# Minibinder variants against an Actinomycetes 2'-5' RNA ligase family protein

The target was a 2'-5' RNA ligase family protein from Actinomycetes.

Target sequence: MRCGVVVLVPEADAAVGAQRSRLDRSAGWGVGAHVTVLFPWLPPDRHSEEDLVRLAAAVASVPAFPCEFRRTAWFDEDVVFLEPEPAEPFRALTRAVWAAFPDHPPYEGAFDDEVTPHLTVGHAPLGTPDDLRAAEAAVLPLLPVRTTVDHVSVLAGRETDPTDAATAAEPWRLVAELPLGAADLSGRAARRR

Starting binder: MEEVLKKLEKTMIAFLRHFRKNGKLREATTIVAAAIAVANATSDEKKVERVIKVLERAIEEGKLDEEELSEALLEILEEELEERRR

Predicted starting complex, target first:
């Protein structure tokens, strides 16, 4: 079982959902459109209450922020994705969570530099380069996508092959939702004076 | 301030532990995150003690009402913001 800290972007589903269903492995796990903050995090059977407080504190150190996805971009010919604008608050989230859990570097330390925040539309080998270019062309007229990032989600599951019928119906589950700074309390309706 | 923040941390851990047993971990984590946000907003130890008491009361009552707890925490934050406008 693996666990990830993500920002879910359900507002993006109208633009990218059809493409993600064919071209993004995580869609087969029932994970919606998202920007990854940190993966992998602690396995779900190892979350102490102390770890949850520490994670919540790290996330709360970053203020909630508006975000747009106006453009596509690529990692080589292998991944087409939407660029968040601004990107820096996503980097701040990753830095805060990684600093709180230094033994859990992004992608197990596969990258020396900061990870580029991105919302995947599709990737190899699920899509050939031509498949991915066609997906990009289909998504571009549906941009921009606008959201407010006010919480992260902790999701847990197995990294199964979505084409394997034995495991295809086992979606990842929500473990926790953790507000960014200021977001929860500013959203209260009527105030009493 | 350092001592009261350590007490808050222990109280938040106890709060999560209590409501985890009742299958309410997700909801409890949301309240803990709100408590952290309020504590970060103030330098007043008395306001942090009030945050602690909100959580302690929920543990004592054995009841997690998200709206009620959120309103109690928001009240503390609103008092802090009003004091800053003076």

Nothing here was measured: both the structures and the effects on binding were computed predictions.

## I13→R/R26→L

Carrying I13→R/R26→L, the modelled complex appeared less stable than that of the starting design, which remained the incumbent. On binder helix 1, R13 touched target E49 as well as E50. On helix 2, L26 lay against target L174 and A176 but could not keep arginine's salt bridge to E177. The binder also shifted, and its R17 lost salt bridges to target E49 and E50, so no single cause stood out.

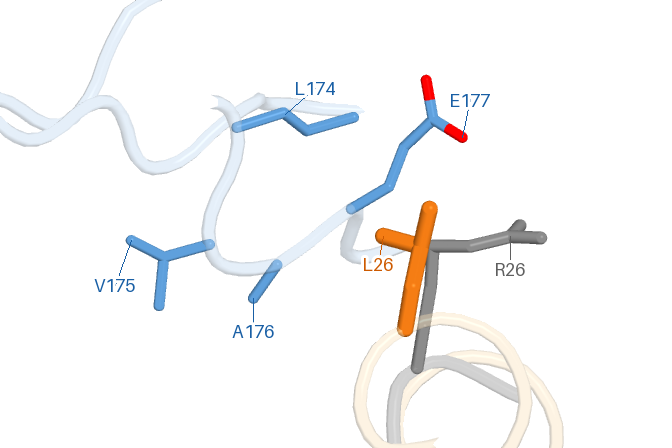
R26→L beside target L174 through E177, with the old side chain gray, the new one orange and target residues blue. In every panel, a dashed line is a polar contact in that particular model; a bond that most other predictions lack is treated as absent in the text.

## A33→P/A34→V

Against the incumbent, A33→P/A34→V lost heavily on predicted binding. Binder A33 had rested on target P179, while A34 had only grazed target L185. The variant could not be placed reliably. Proline lacks the amide hydrogen a helix relies on and may have distorted helix 2, though its effect could not be separated from the valine's.

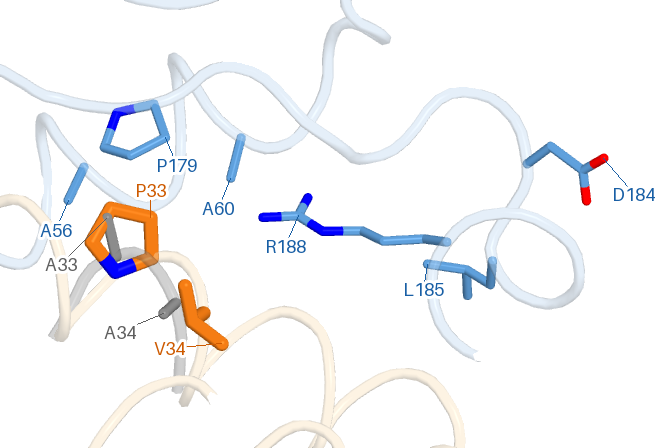
A33→P/A34→V with target A56, A60, P179 and L185.

## R20→E

In this binder, R20→E was predicted to reduce binding sharply. The arginine on helix 1 had hydrogen-bonded to the backbone of target H47 and formed a salt bridge with target E49. With glutamate, no convincing complex emerged. A carboxylate can supply neither interaction, and it would probably be repelled by E49.

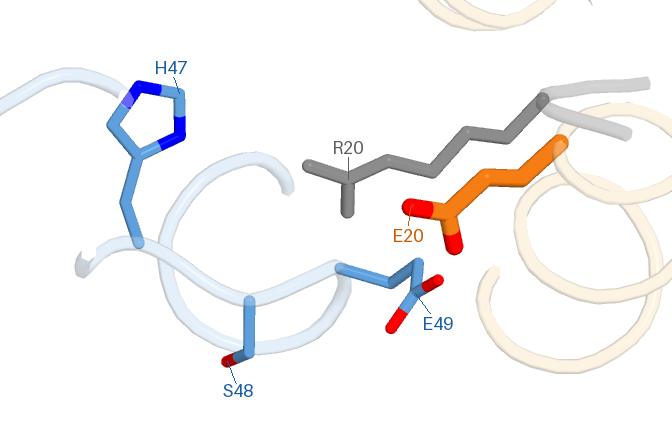
R20→E with target H47, S48 and E49.

## A37→I

A37→I seemed to help predicted binding greatly, and this design became the incumbent. Alanine had made no consistent contact from helix 2, whereas isoleucine reached target A60 and P179. The larger aliphatic side chain presumably covered a nonpolar patch that a methyl group left open. The gain came even though binder R26 lost its salt bridge to target E177.

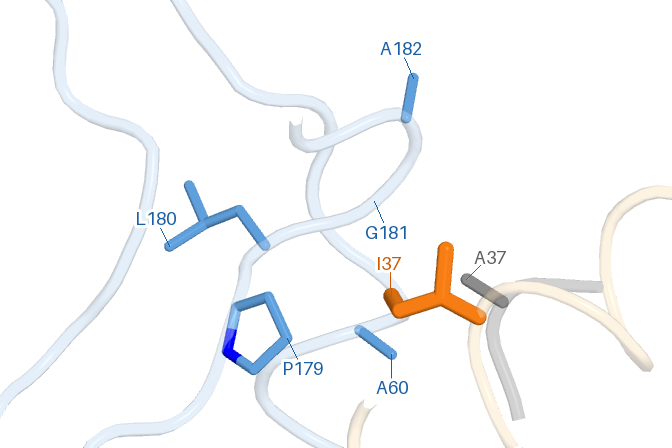
A37→I with target A60 and P179 through A182.

## A33→L/I37→W

Checked in silico, A33→L/I37→W looked like a severe downgrade. In the incumbent, A33 sat against target L178 and P179, and I37 against target A60 and P179. Enlarging both left the binder without a trustworthy placement. The positions lie about a helical turn apart, so the added bulk may have held that face of helix 2 off the target, with either mutation potentially responsible.

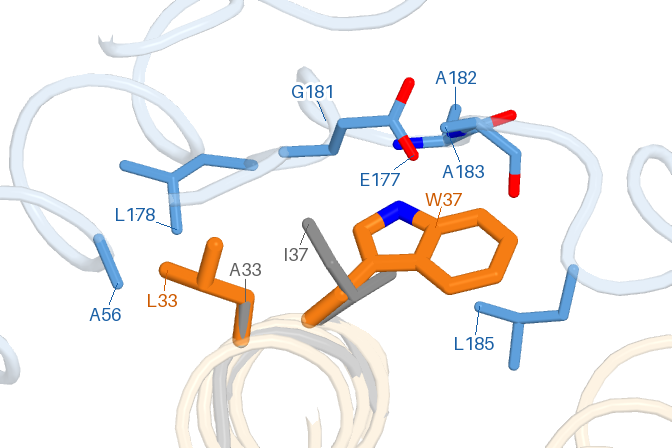
A33→L/I37→W laid onto the earlier design's pose, with target A56, L178, G181 and L185.

## L74→R

With L74→R, the computed complex appeared about as stable as the incumbent's, and leucine was retained. On binder helix 4, L74 had only brushed target L185, while arginine lay along both L185 and S186. Extra contact with this target loop brought no evident benefit, suggesting that position 74 was peripheral enough to accept a charge.

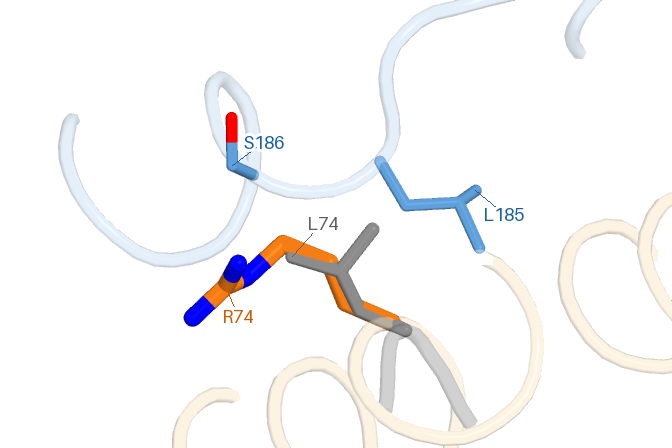
L74→R with target L185 and S186.

## R20→H

R20→H fell far behind the incumbent on predicted binding. Histidine hydrogen-bonded to target E49, but gave up arginine's salt bridge and packing there, along with the bond to the target H47 backbone. Binder R17 also lost its pairing with target E50. Shorter and mostly neutral, histidine probably could not engage H47 and E49 together.

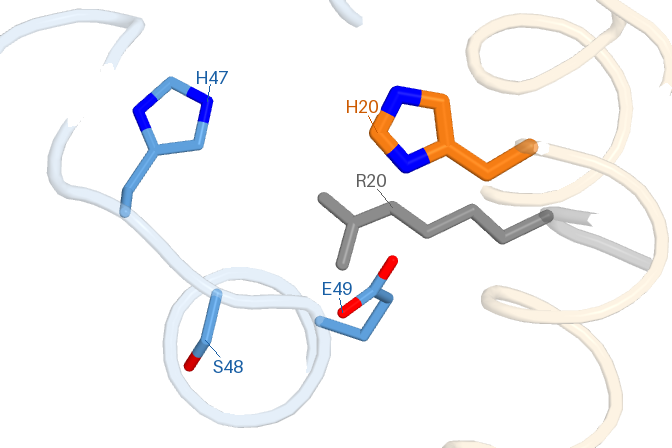
R20→H with target H47, S48 and E49.

## A33→I/L77→D

A33→I/L77→D cut predicted binding drastically. Binder A33 had fitted against target L178 and P179, and L77 on helix 4 had leaned on target L185. No dependable arrangement was found for the variant. Isoleucine may have crowded the first site, and aspartate would have put a charge beside a leucine at the second, but the pair could not distinguish these explanations.

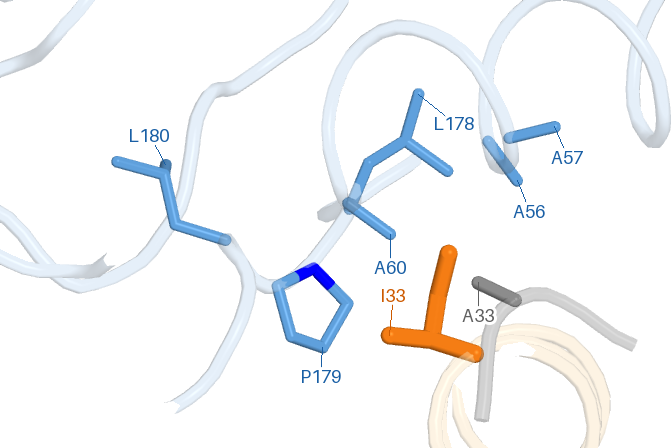
A33→I with target A56, A57, A60, L178 and P179.

## A33→V/S70→E

A33→V/S70→E seemed to hurt modelled binding badly. Valine kept target P179 but lost L178. Binder I37 also parted from target A60, R26 from target V175, and R17 from its salt bridge with target E50. On helix 4, where serine had made no lasting contact, E70 paired with target R192, as did binder E66. Those salt bridges evidently did not compensate. Every replacement of A33 had fared poorly, pointing to a tight fit, although each came with a second mutation.

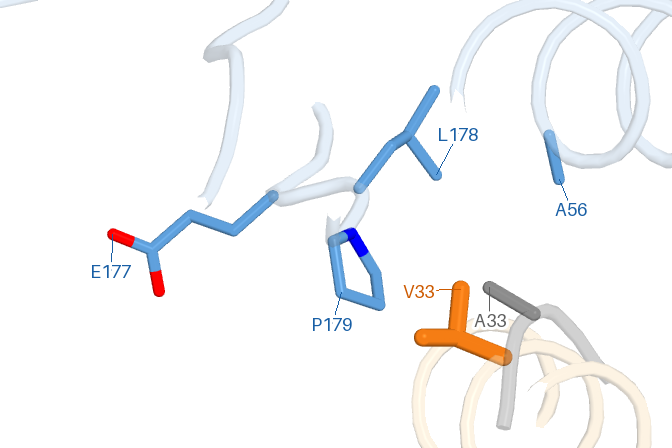
A33→V with target A56, E177, L178 and P179.

## R20→K/R26→Q

By computation, R20→K/R26→Q looked like a downgrade. Lysine preserved the salt bridge to target E49, but neither the packing against it nor the hydrogen bond to the H47 backbone. Glutamine stayed on target V175 and let go of L174. Positive charge alone thus did not reproduce the contacts of binder R20, though either mutation could have caused the decline.

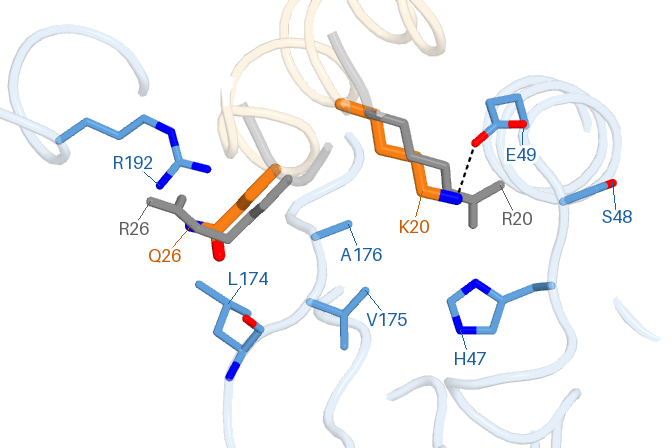
R20→K/R26→Q with target H47, E49, L174 and V175.

## S70→Y/L74→T

The predicted complex carrying S70→Y/L74→T appeared roughly as stable as the incumbent's, and neither mutation was kept. Tyrosine reached target L185 and R188, which serine had not, while threonine only skimmed L185 and S186. Binder T29 also picked up target A176. Again, more contact between helix 4 and the target loop did not translate into an advantage.

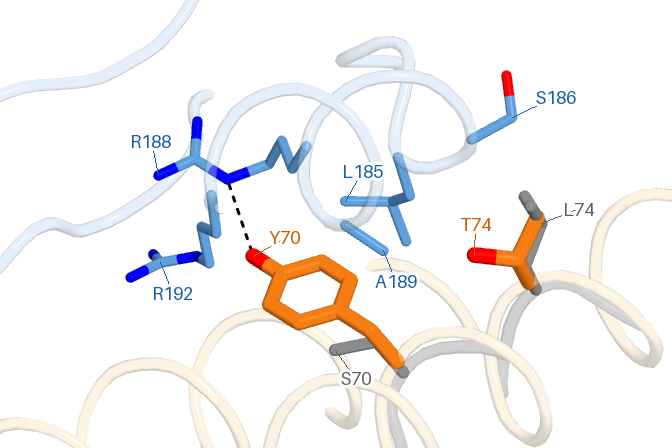
S70→Y/L74→T with target L185, S186 and R188.

## R17→K/T30→Q

Against the incumbent, R17→K/T30→Q likely tied on computed binding and was set aside. Lysine still lay against target E49 but lacked arginine's salt bridges to E49 and E50. Glutamine made fuller contact with target E177 than threonine had. Either those salt bridges were worth little, as is common for exposed ion pairs, or the two mutations offset each other.

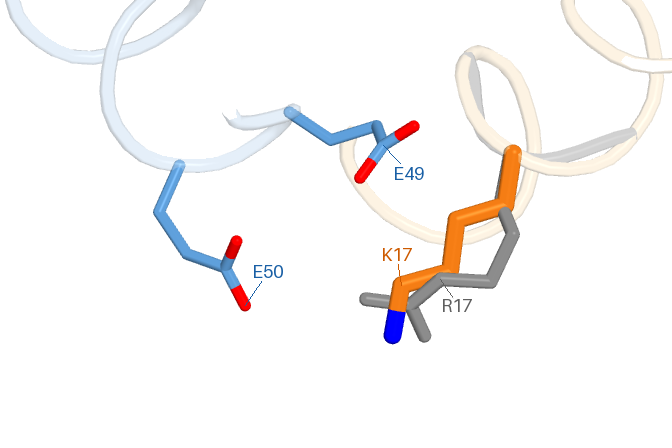
R17→K with target E49 and E50.

## E66→Q

In this binder, E66→Q did not appreciably alter expected binding, so the incumbent stood. Neither glutamate nor glutamine held a persistent contact with the target from this helix 4 position. Removing the charge presumably mattered little because it had no regular partner across the interface.

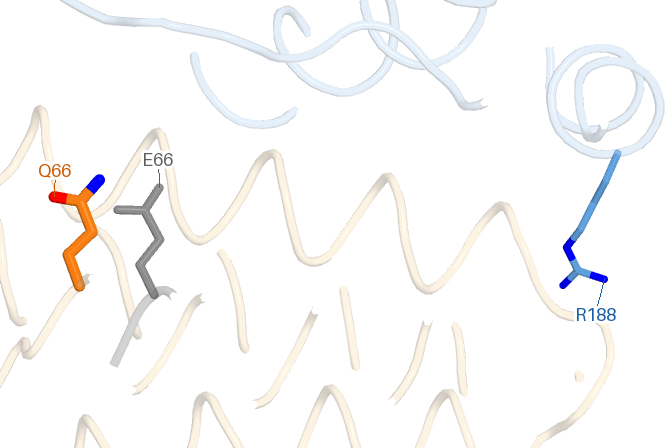
E66→Q with target R188.

## I13→H/R26→K

I13→H/R26→K seemed to help predicted binding, and both mutations joined I37 in the new incumbent. Where isoleucine had touched only target E50, histidine spread across E49, E50 and V53. Lysine kept arginine's contacts with target L174 and V175, and binder T30 regained a hydrogen bond to the target E177 backbone.

Meanwhile, binder R17 lost its salt bridges and R20 its packing on target E49. A polar ring may suit this partly acidic, partly nonpolar surface better than isoleucine, but neither mutation was tested alone.

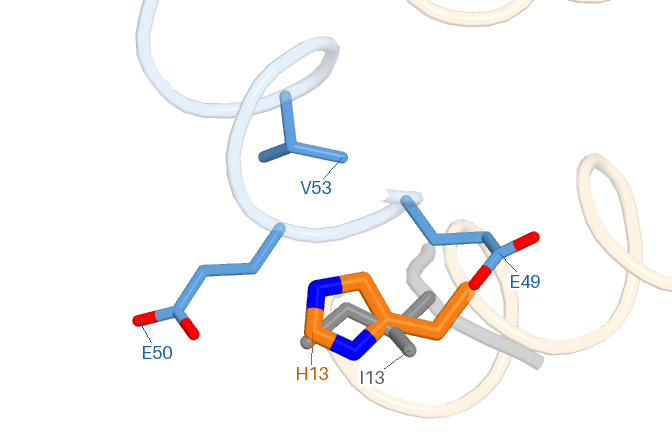
I13→H with target E49, E50 and V53.

## L74→R alongside H13 and K26

Rechecked in silico on the new incumbent, L74→R looked like a wash and was not adopted. Leucine had made only glancing contact with target L185, and this time arginine found no regular partner. Similar outcomes with and without arginine contacts supported a minor role for binder position 74.

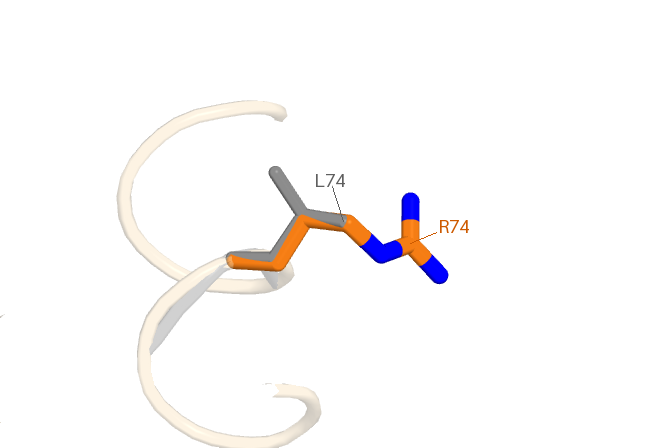
L74→R with the old binder laid onto the new pose and no target residue near enough to draw.

## L16→F/E67→D

With L16→F/E67→D, the modelled complex appeared far less stable than the incumbent's. Binder L16 had rested against target E49, whereas E67 on helix 4 had no sustained contact. The variant's position on the target was uncertain. Phenylalanine was the likelier culprit, since its rigid ring might not fit between helix 1 and the target, but aspartate could also have weakened helix 4.

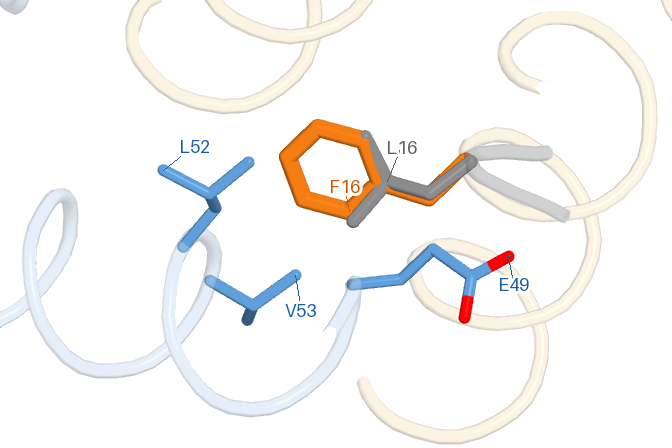
L16→F with target E49, L52 and V53.

## I37→T

Against the incumbent, I37→T lost by a wide margin on predicted binding. Threonine touched target G181 instead of A60 and P179. It branches at the same carbon as isoleucine but is shorter and carries a hydroxyl. Together with the alanine comparison, this suggested that the site rewarded nonpolar reach, and that branching alone was insufficient.

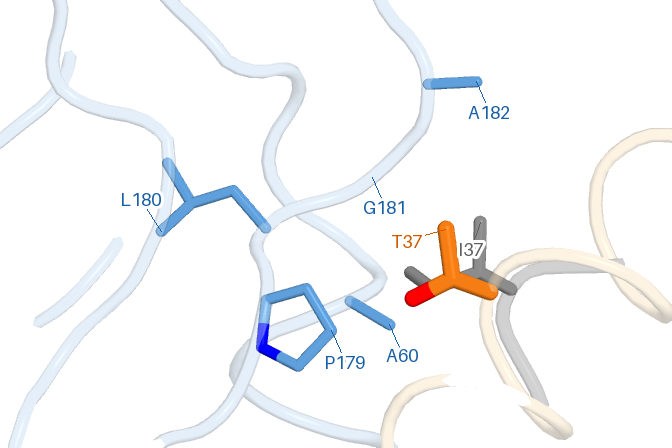
I37→T with target A60, P179 and G181.

## A34→K/L81→S

A34→K/L81→S boosted predicted binding, and both mutations were kept. Alanine had scarcely reached target P179, while lysine lay along target L185 and hydrogen-bonded to its backbone. Binder L81 had also leaned on L185, a contact that serine gave up. Lysine's aliphatic stem and amino tip plausibly suited a loop offering both a leucine and backbone carbonyls, although a contribution from serine could not be excluded.

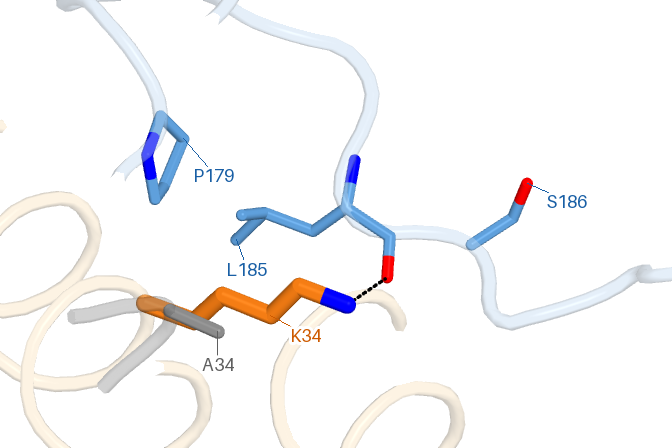
A34→K with target P179, L185 and S186.

## I13→H/R26→K/A34→K/A37→I/L81→S

That last design was the best overall, with a confidently modelled interface and predicted binding far better than the start's.

Final binder: MEEVLKKLEKTMHAFLRHFRKNGKLKEATTIVAKAIIVANATSDEKKVERVIKVLERAIEEGKLDEEELSEALLEILEEESEERRR

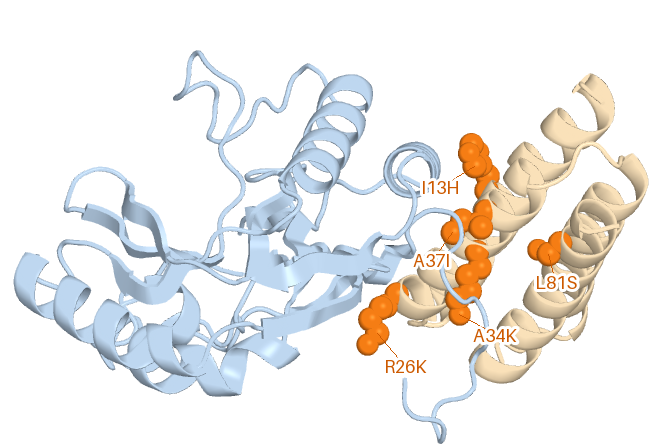
The whole final complex, with the target pale blue, the binder pale orange and side chains that differ from the start as orange spheres.

The predictions favored a binder whose helix 2 fitted closely against the target's nonpolar surface around A56, A60, L178 and P179. The clearest preference was for isoleucine at binder position 37, where alanine and threonine were each far worse. Alanine at 33 and lysine at 34 were also favored, on the weaker evidence of paired mutations. Binder L25, T29 and I36 added packing on this helix but were never varied.

On helix 1, the predictions favored arginine at 20, which spanned the target's H47 backbone and E49 carboxylate. They also supported keeping binder L16 and combining H13 with K26 on helix 2. The salt bridges from binder R17 appeared dispensable. On helix 4, positions 66, 70 and 74 offered little gain, while L77 stayed against target L185.

The changes to avoid, by these predictions, were glutamate or histidine at binder position 20 and a small or polar residue at 37. Proline or extra bulk at 33, tryptophan at 37, phenylalanine at 16 and aspartate at 77 were also suspect, though each was tried only with another mutation.